How can a small helical protein grip a surface where greasy side chains lie among charged ones and exposed backbone? That is the problem posed by this site on EthD, an ethyl tert-butyl ether degradation protein from Actinomycetes. Nothing here is measured in a lab: every structure and every verdict on binding is a computer prediction.

The target sequence is: MTNTLLALYNQPKDPAAFDRHYEETHSELGLAFPGLQSFSGTHPDLGADGSPAPYYFVAILTFDDEDALSAALASPAGEAAVADLANFAGAGVTLLHGPTTVYK

The starting minibinder, 74 residues long, is: MSSEENFKEYAYLIKSLKVSKEEQEELLRLFQRANISISEARRLVRMIQKAQRAGAPFEVAIQVVAIILKKYQQ

This is the structural model for those sequences.
């Protein structure tokens, strides 16, 4: 069953630097994950009243199954991606994972 | 190898990490629940050490190890 990895990034001190590093460097490390099925990200919008979203950026990666997700994180590509977090994710990141049900 | 024998080896490997006592205990629990080989435990500790030398947050490295080890918990 398809498995999803979510990376929920806290608000960085320098959003422009975060976006630049992610787009120029970190995304390429994620694209190198073996077994990667899809990879996208979103900057959640502010609420209608201008209140901030709880996370600044959410990365969404899918894999063919749980073993593929596990193997990707355990691979040299996964090791490089984790190490690279030091360069842009100092405000913190939460990782979630689990099986994916497709409704459409 | 028995879980008690693995416990000593896991503890030895984890002791090499420059992390808090609480973080060492969490990693030890994860390794024991997964009952991974000493070879795999050594590999995961080296992965954490590499992340540490790069300056990555230890919380994230532990989360990653927990995800990797989840397949042994099914």
């Amino acid at each position: 069953m398809t498995n999803t990895l979510l990376a929920l990034y806290n608000q960085p001190k320098d959003p422009a630097a975060f976006d630049r590093h992610y787009e120029e460097t970190h995304s390429e490390l994620g694209l190198a994950f073996p077994g990667l099925q899809s990879f996208s990200g979103t900057h959640p919008d502010l609420g209608a009243d201008g209140s901030p979203a709880p996370y600044y950026f959410v990365a969404i990666l899918t894999f063919d199954d749980e073993d593929a997700l596990s193997a990707a994180l355990a691979s040299p590509a996964g090791e490089a991606a984790v190490a690279d977090l030091a360069n842009f994710a100092g405000a913190g990141v939460t990782l979630l994972h689990g099986p994916t049900t497709v409704y459409k | 190898m028995s879980s008690e024998e693995n416990f000593k080896e896991y503890a030895y490997l984890i002791k090499s990490l420059k992390v808090s006592k609480e973080e060492q205990e969490e990693l030890l629990r994860l390794f024991q629940r997964a009952n991974i080989s000493i070879s795999e435990a050594r590999r995961l500790v080296r992965m954490i050490q590499k992340a540490q030398r790069a300056g990555a947050p230890f919380e994230v490295a532990i989360q990653v190890v927990a995800i990797i080890l989840k397949k042994y918990q099914q």

The binder's helices 3 and 4 face a helical stretch of the target, from Glu66 to Ala86, and a strand bearing Val93, Leu95 and His97. Every change is made in the binder, and each step is compared with the working design, the best so far.

So if I introduce Glu40Lys, Ala56Leu and Lys70Ser, does predicted binding go down? No, it goes up sharply. In a loop, Ala56 only grazes the target, whereas leucine rests against target Leu85 and Ala86. Position 40, in helix 3, has no lasting contact either way, and position 70, in helix 4, loosens its hold on target His97. Elsewhere, binder Gln63 and Ile67 gain packing while Val60 loses some. Extra hydrophobic burial is a plausible cause, though no single change can take the credit. All three enter the working design.

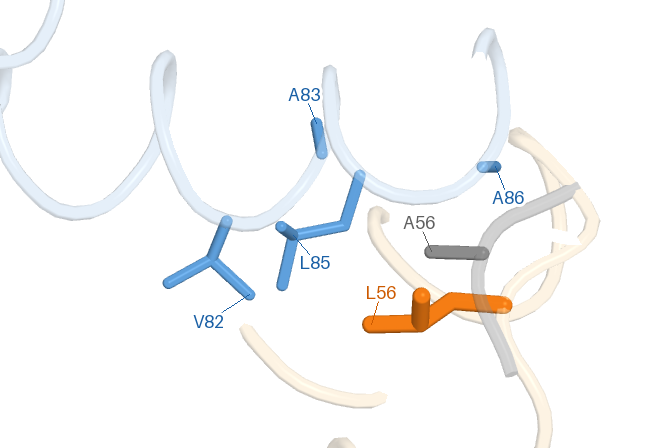
Ala56Leu beside target Val82, Ala83, Leu85 and Ala86, with the old side chain gray, the new one orange and target residues blue. Each close-up shows one of several predicted models, with close polar atoms joined by dashes; some don't hold up in repeat predictions, and the text doesn't count them.

Is predicted binding preserved in the Ala61Thr variant? Yes, essentially. Neither residue at this helix 4 position keeps contact with the target, so the added hydroxyl has no partner there. Ala61 stays.

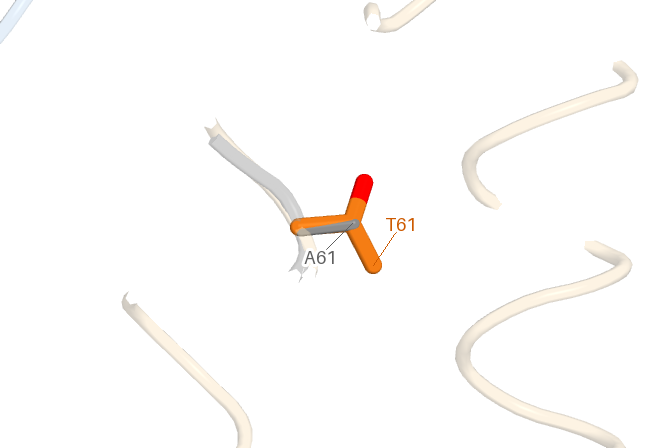
Ala61Thr, with no target residue near enough to draw.

Is a variant with Met47Ser, Lys50Ile and Gln63Phe worth synthesizing if my goal is tighter binding? No, it probably binds far worse, and the model cannot place it reliably. In the working design, Met47 and Lys50 of helix 3 lean on target Glu79, while Gln63 of helix 4 hydrogen-bonds to the backbone of target Leu95. Serine has less reach and phenylalanine cannot make that bond, but the blame cannot be divided. None is kept.

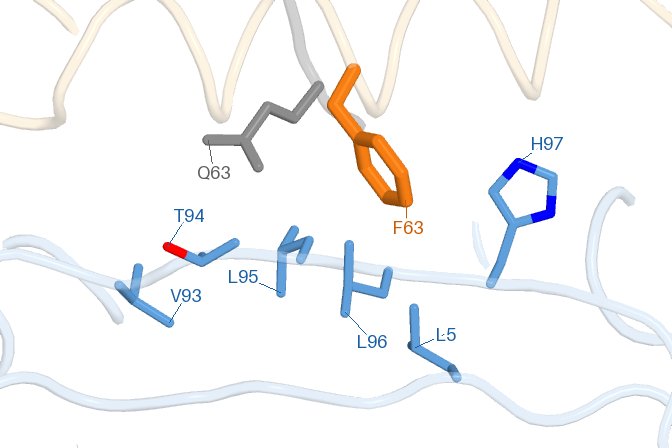
Gln63Phe near target Val93, Thr94, Leu95 and His97.

Is predicted binding lower or higher after Leu56Met? Lower. The loop residue still touches target Leu85 but trades Ala86 for Val82. Both side chains are hydrophobic, so branched leucine may simply fit better than flexible methionine. Leu56 stays.

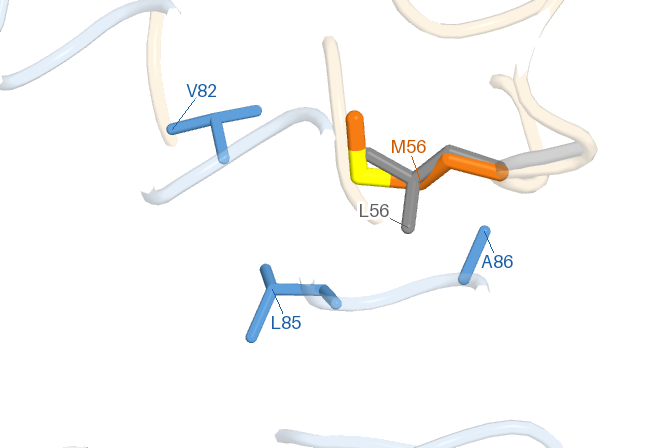
Leu56Met with target Val82, Leu85 and Ala86.

If I introduce Lys50His, Ile68Leu and Lys71Arg, does predicted binding go down? Yes, it drops steeply. Histidine leaves target Glu79 and just brushes Ala83. In helix 4, Leu68 still meets target Ser70, Leu73 and Ala74 but lacks isoleucine's backbone hydrogen bond to that serine. Arginine gives up Lys71's contacts with target Glu66, Asp67 and Ser70, including a salt bridge to Asp67. Binder Ile67 also slips off target Leu69. Any of these losses could contribute, and the set is dropped.

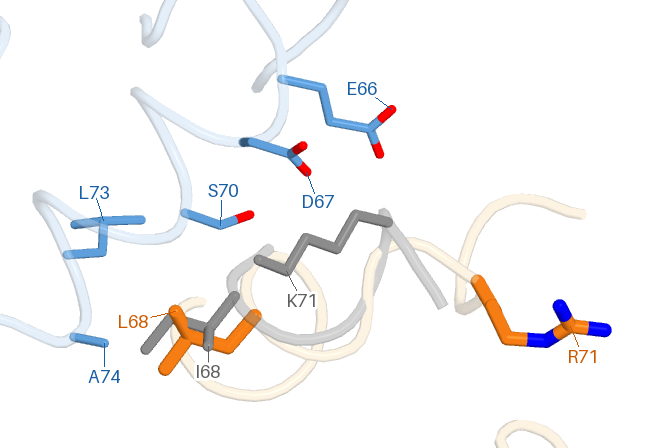
Ile68Leu and Lys71Arg with target Glu66, Asp67, Ser70, Leu73 and Ala74.

Does the Val60Ile variant preserve predicted binding? Yes, it is about the same. Both residues sit against target Val93 from helix 4, and the extra carbon finds no new partner. Val60 remains.

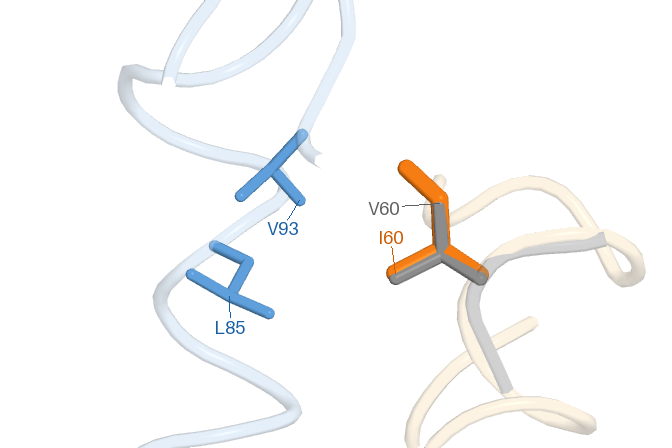
Val60Ile near target Leu85 and Val93.

Is Lys50Trp worth making for tighter binding? No, it is predicted to bind worse. Tryptophan keeps the contact with target Glu79 and adds Ala80, so lost contacts do not explain the result. A bulky ring may sit poorly beside an acidic side chain. Lys50 stays.

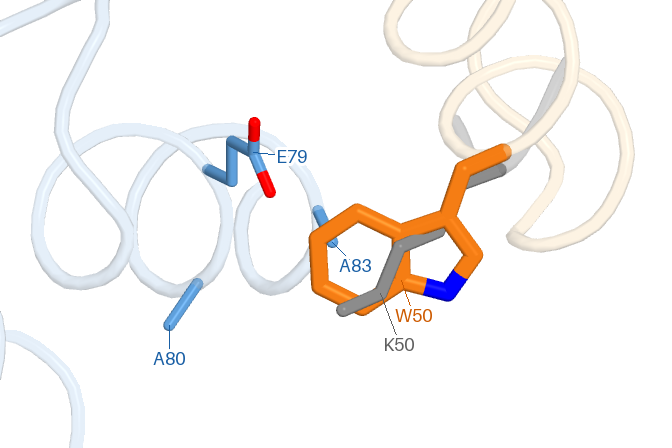
Lys50Trp with target Glu79, Ala80 and Ala83.

Is predicted binding lower or higher after Lys50Arg, Gly55Tyr and Leu56Glu? Much lower, with no dependable model of the complex. Arginine retains the positive charge near target Glu79, but tyrosine replaces a tiny loop residue that only skims target Ala86, and glutamate puts a charge where leucine meets target Leu85. Crowding or a buried charge could be responsible. All three are discarded.

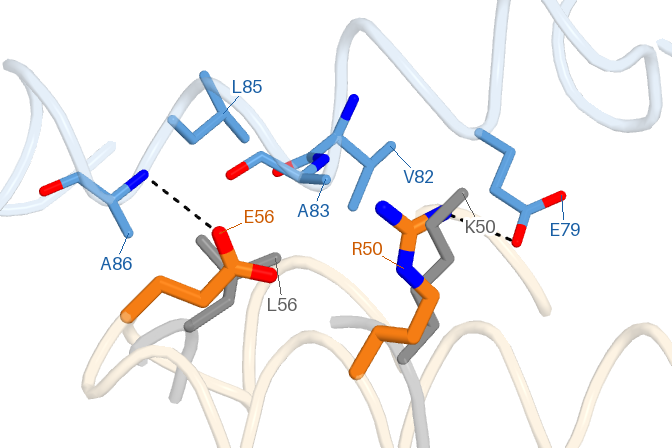
Leu56Glu and Lys50Arg with target Glu79, Val82, Ala83, Leu85 and Ala86.

So if I introduce Ile67Glu, does predicted binding go down? Yes, heavily, and the binder's placement becomes uncertain. From helix 4, Ile67 nestles among target Leu69, Leu73 and His97. A carboxylate there would probably have to shed water with little compensation from the leucines. Ile67 stays.

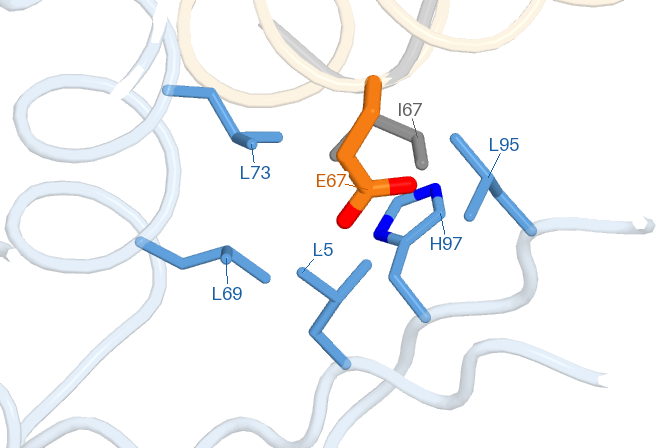
Ile67Glu laid onto the working design's pose, near target Leu69, Leu73, Leu95 and His97.

Is predicted binding preserved with Leu56Lys, Gln63Leu and Ile68Tyr? No, it is greatly reduced, and no trustworthy arrangement emerges. Lysine brings charge toward target Leu85, leucine removes the amide that bonds to target Leu95, and tyrosine adds bulk against target Leu73 and Ala74. Each is a plausible cause, and none is carried forward.

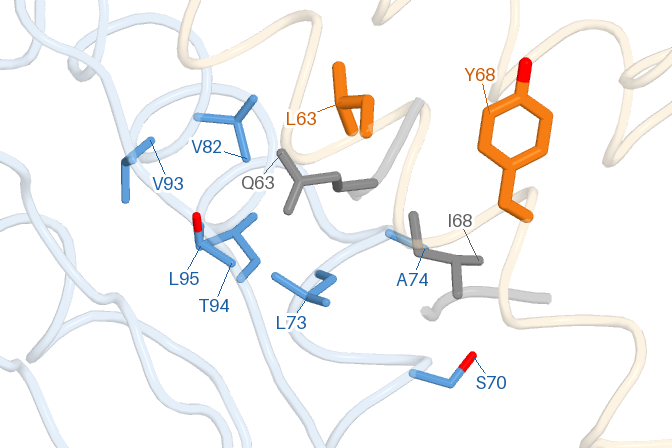
Ile68Tyr and Gln63Leu laid onto the working design's pose, near target Ser70, Leu73, Ala74 and Leu95.

Is Ile68Asn worth synthesizing for a tighter grip? No, it probably binds far worse, and the model finds no convincing way to seat it. Isoleucine covers target Leu73 and Ala74, a nonpolar patch that likely offers little to asparagine's polar amide. Ile68 stays.

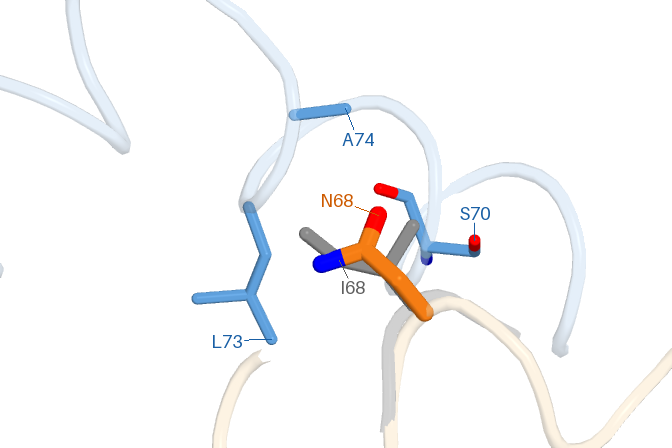
Ile68Asn with target Ser70, Leu73 and Ala74.

Is predicted binding lower or higher after Lys50Gln, Ala54Asn and Ile67Leu? Far lower. Glutamine hardly reaches target Glu79. In helix 3, position 54 exchanges snug contact with target Ala83 for a hydrogen bond to its backbone. Leu67 keeps target Leu73 and His97 but swaps Leu69 for Leu95. The new bond evidently does not rescue the combination, though the culprit is unclear. The working design stands.

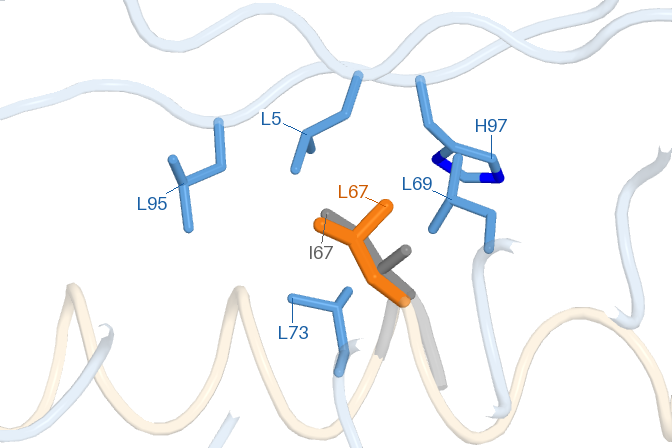
Ile67Leu with target Leu69, Leu73, Leu95 and His97.

If I introduce Lys50Asn, does predicted binding go down? No, it holds steady, although the shorter residue loses touch with target Glu79. That contact and the positive charge thus seem dispensable, suggesting that tryptophan's trouble comes from what it adds. With nothing gained, Lys50 stays.

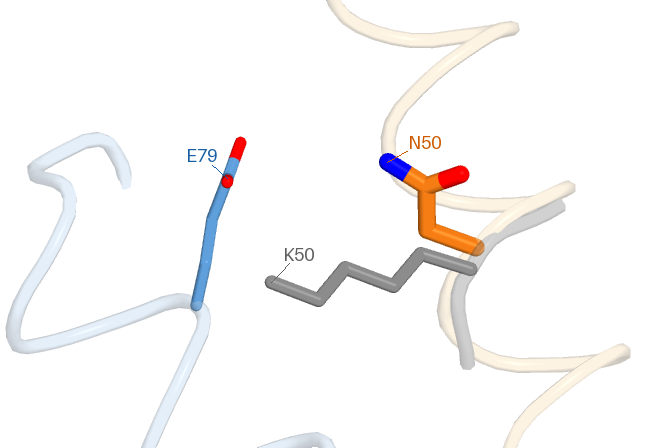
Lys50Asn beside target Glu79.

Is predicted binding preserved in the Leu56Phe variant? No, it falls a long way. The ring retains target Leu85 and Ala86 and also reaches Val93, but binder Ala54 comes away from target Ala83. Perhaps the larger side chain pries the neighboring surfaces apart. Together with the methionine result, this suggests that shape matters as well as greasiness. Leu56 stays.

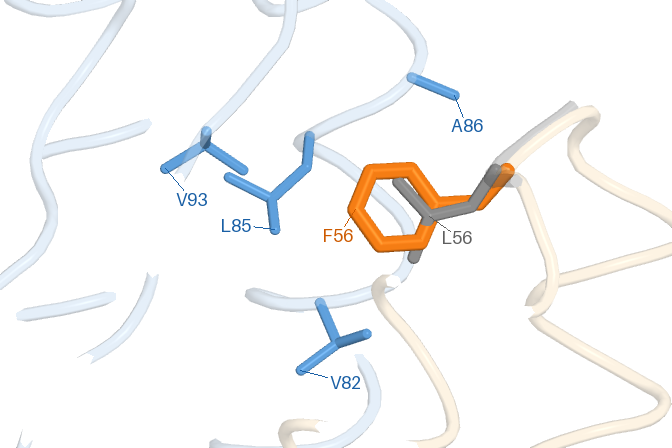
Leu56Phe with target Val82, Leu85, Ala86 and Val93.

Is Gln63Tyr worth making if I want tighter binding? No, it is expected to bind much worse. Tyrosine lies against target Thr94 and Leu95 but forfeits the hydrogen bond to the Leu95 backbone. Binder Ala54 and Lys71 also lose packing on target Ala83 and Asp67, respectively. The strand edge seems to favor a slim polar partner, consistent with the poor combinations containing phenylalanine or leucine here. Gln63 stays.

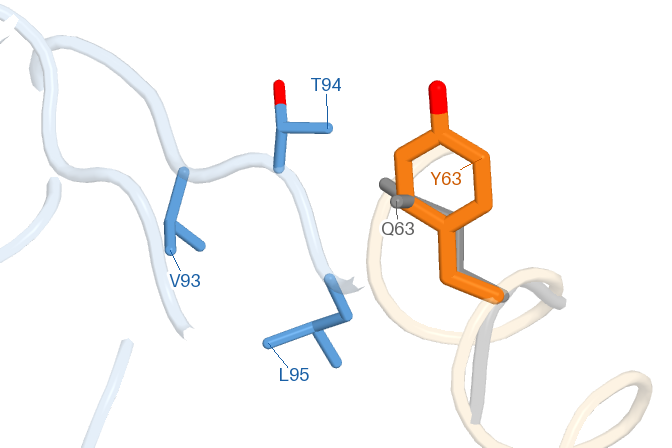
Gln63Tyr with target Val93, Thr94 and Leu95.

Is predicted binding lower or higher after Lys71Pro? Higher. Proline gives up the salt bridge to target Asp67 but still touches target Glu66 and Ser70, and the binder's own Ser70 gains a hydrogen bond to target Glu66. Proline usually disrupts helices, yet this close to the end of helix 4 it may shape the backbone so that the serine meets its partner. Pro71 joins the working design.

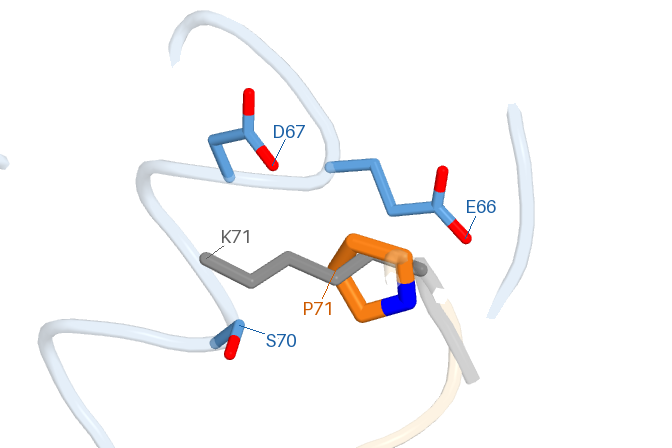
Lys71Pro with target Glu66, Asp67 and Ser70.

So if I introduce Val19Ala, does predicted binding go down? No, it stays about level. This loop position has no lasting target contact in either form. Binder Leu56 loses a contact with target Val82, at no apparent cost. Val19 stays.

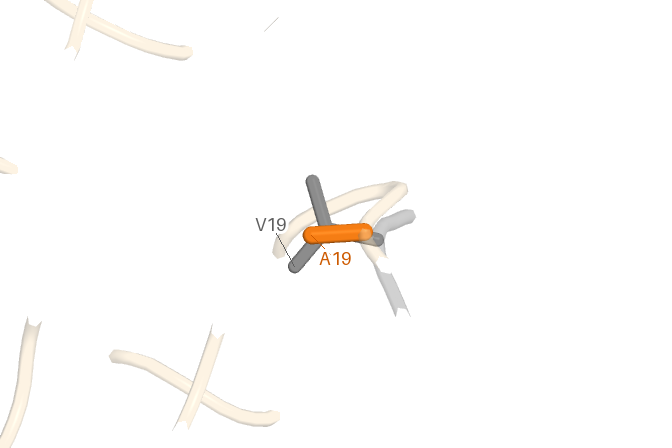
Val19Ala, with no target residue near enough to draw.

The best design overall carries Glu40Lys, Ala56Leu, Lys70Ser and Lys71Pro. It is predicted to bind far better than the starting design, and its interface is modelled with confidence.

Its sequence is: MSSEENFKEYAYLIKSLKVSKEEQEELLRLFQRANISISKARRLVRMIQKAQRAGLPFEVAIQVVAIILSPYQQ

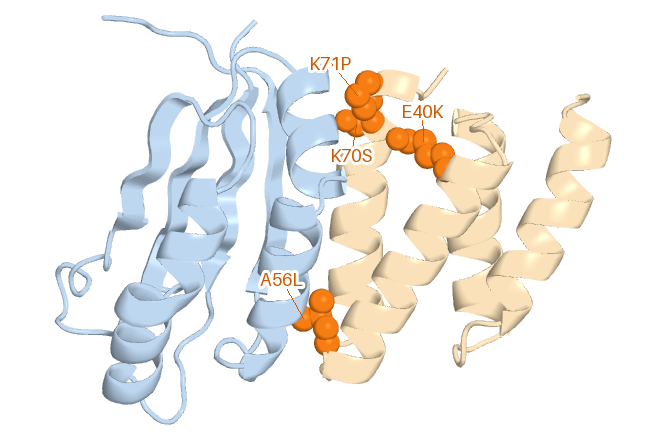
The final complex, with the target pale blue, the binder pale orange and side chains that differ from the start as orange spheres.

What does this target want from a binder? The predictions favor aliphatic side chains that fit its nonpolar patches: Leu56 on target Val82, Leu85 and Ala86, Ile67 on target Leu69, Leu73 and His97, and Ile68 on target Leu73 and Ala74. Valine or isoleucine serves at position 60, against target Val93. Binder Ala54 and Val64 complete this surface, though neither is tested alone.

Around these, the predictions favor well-placed hydrogen bonds: Gln63 to the backbone of target Leu95, and binder Ser70, with Pro71 beside it, to target Glu66. Near target Glu79, position 50 accepts lysine or asparagine, and the salt bridge to target Asp67 can be spared.

They disfavor glutamate at binder position 67, asparagine at 68, methionine at 56, and the aromatic rings tried at 50, 56 and 63. In these models, a side chain that fits counts for more than one that touches additional residues.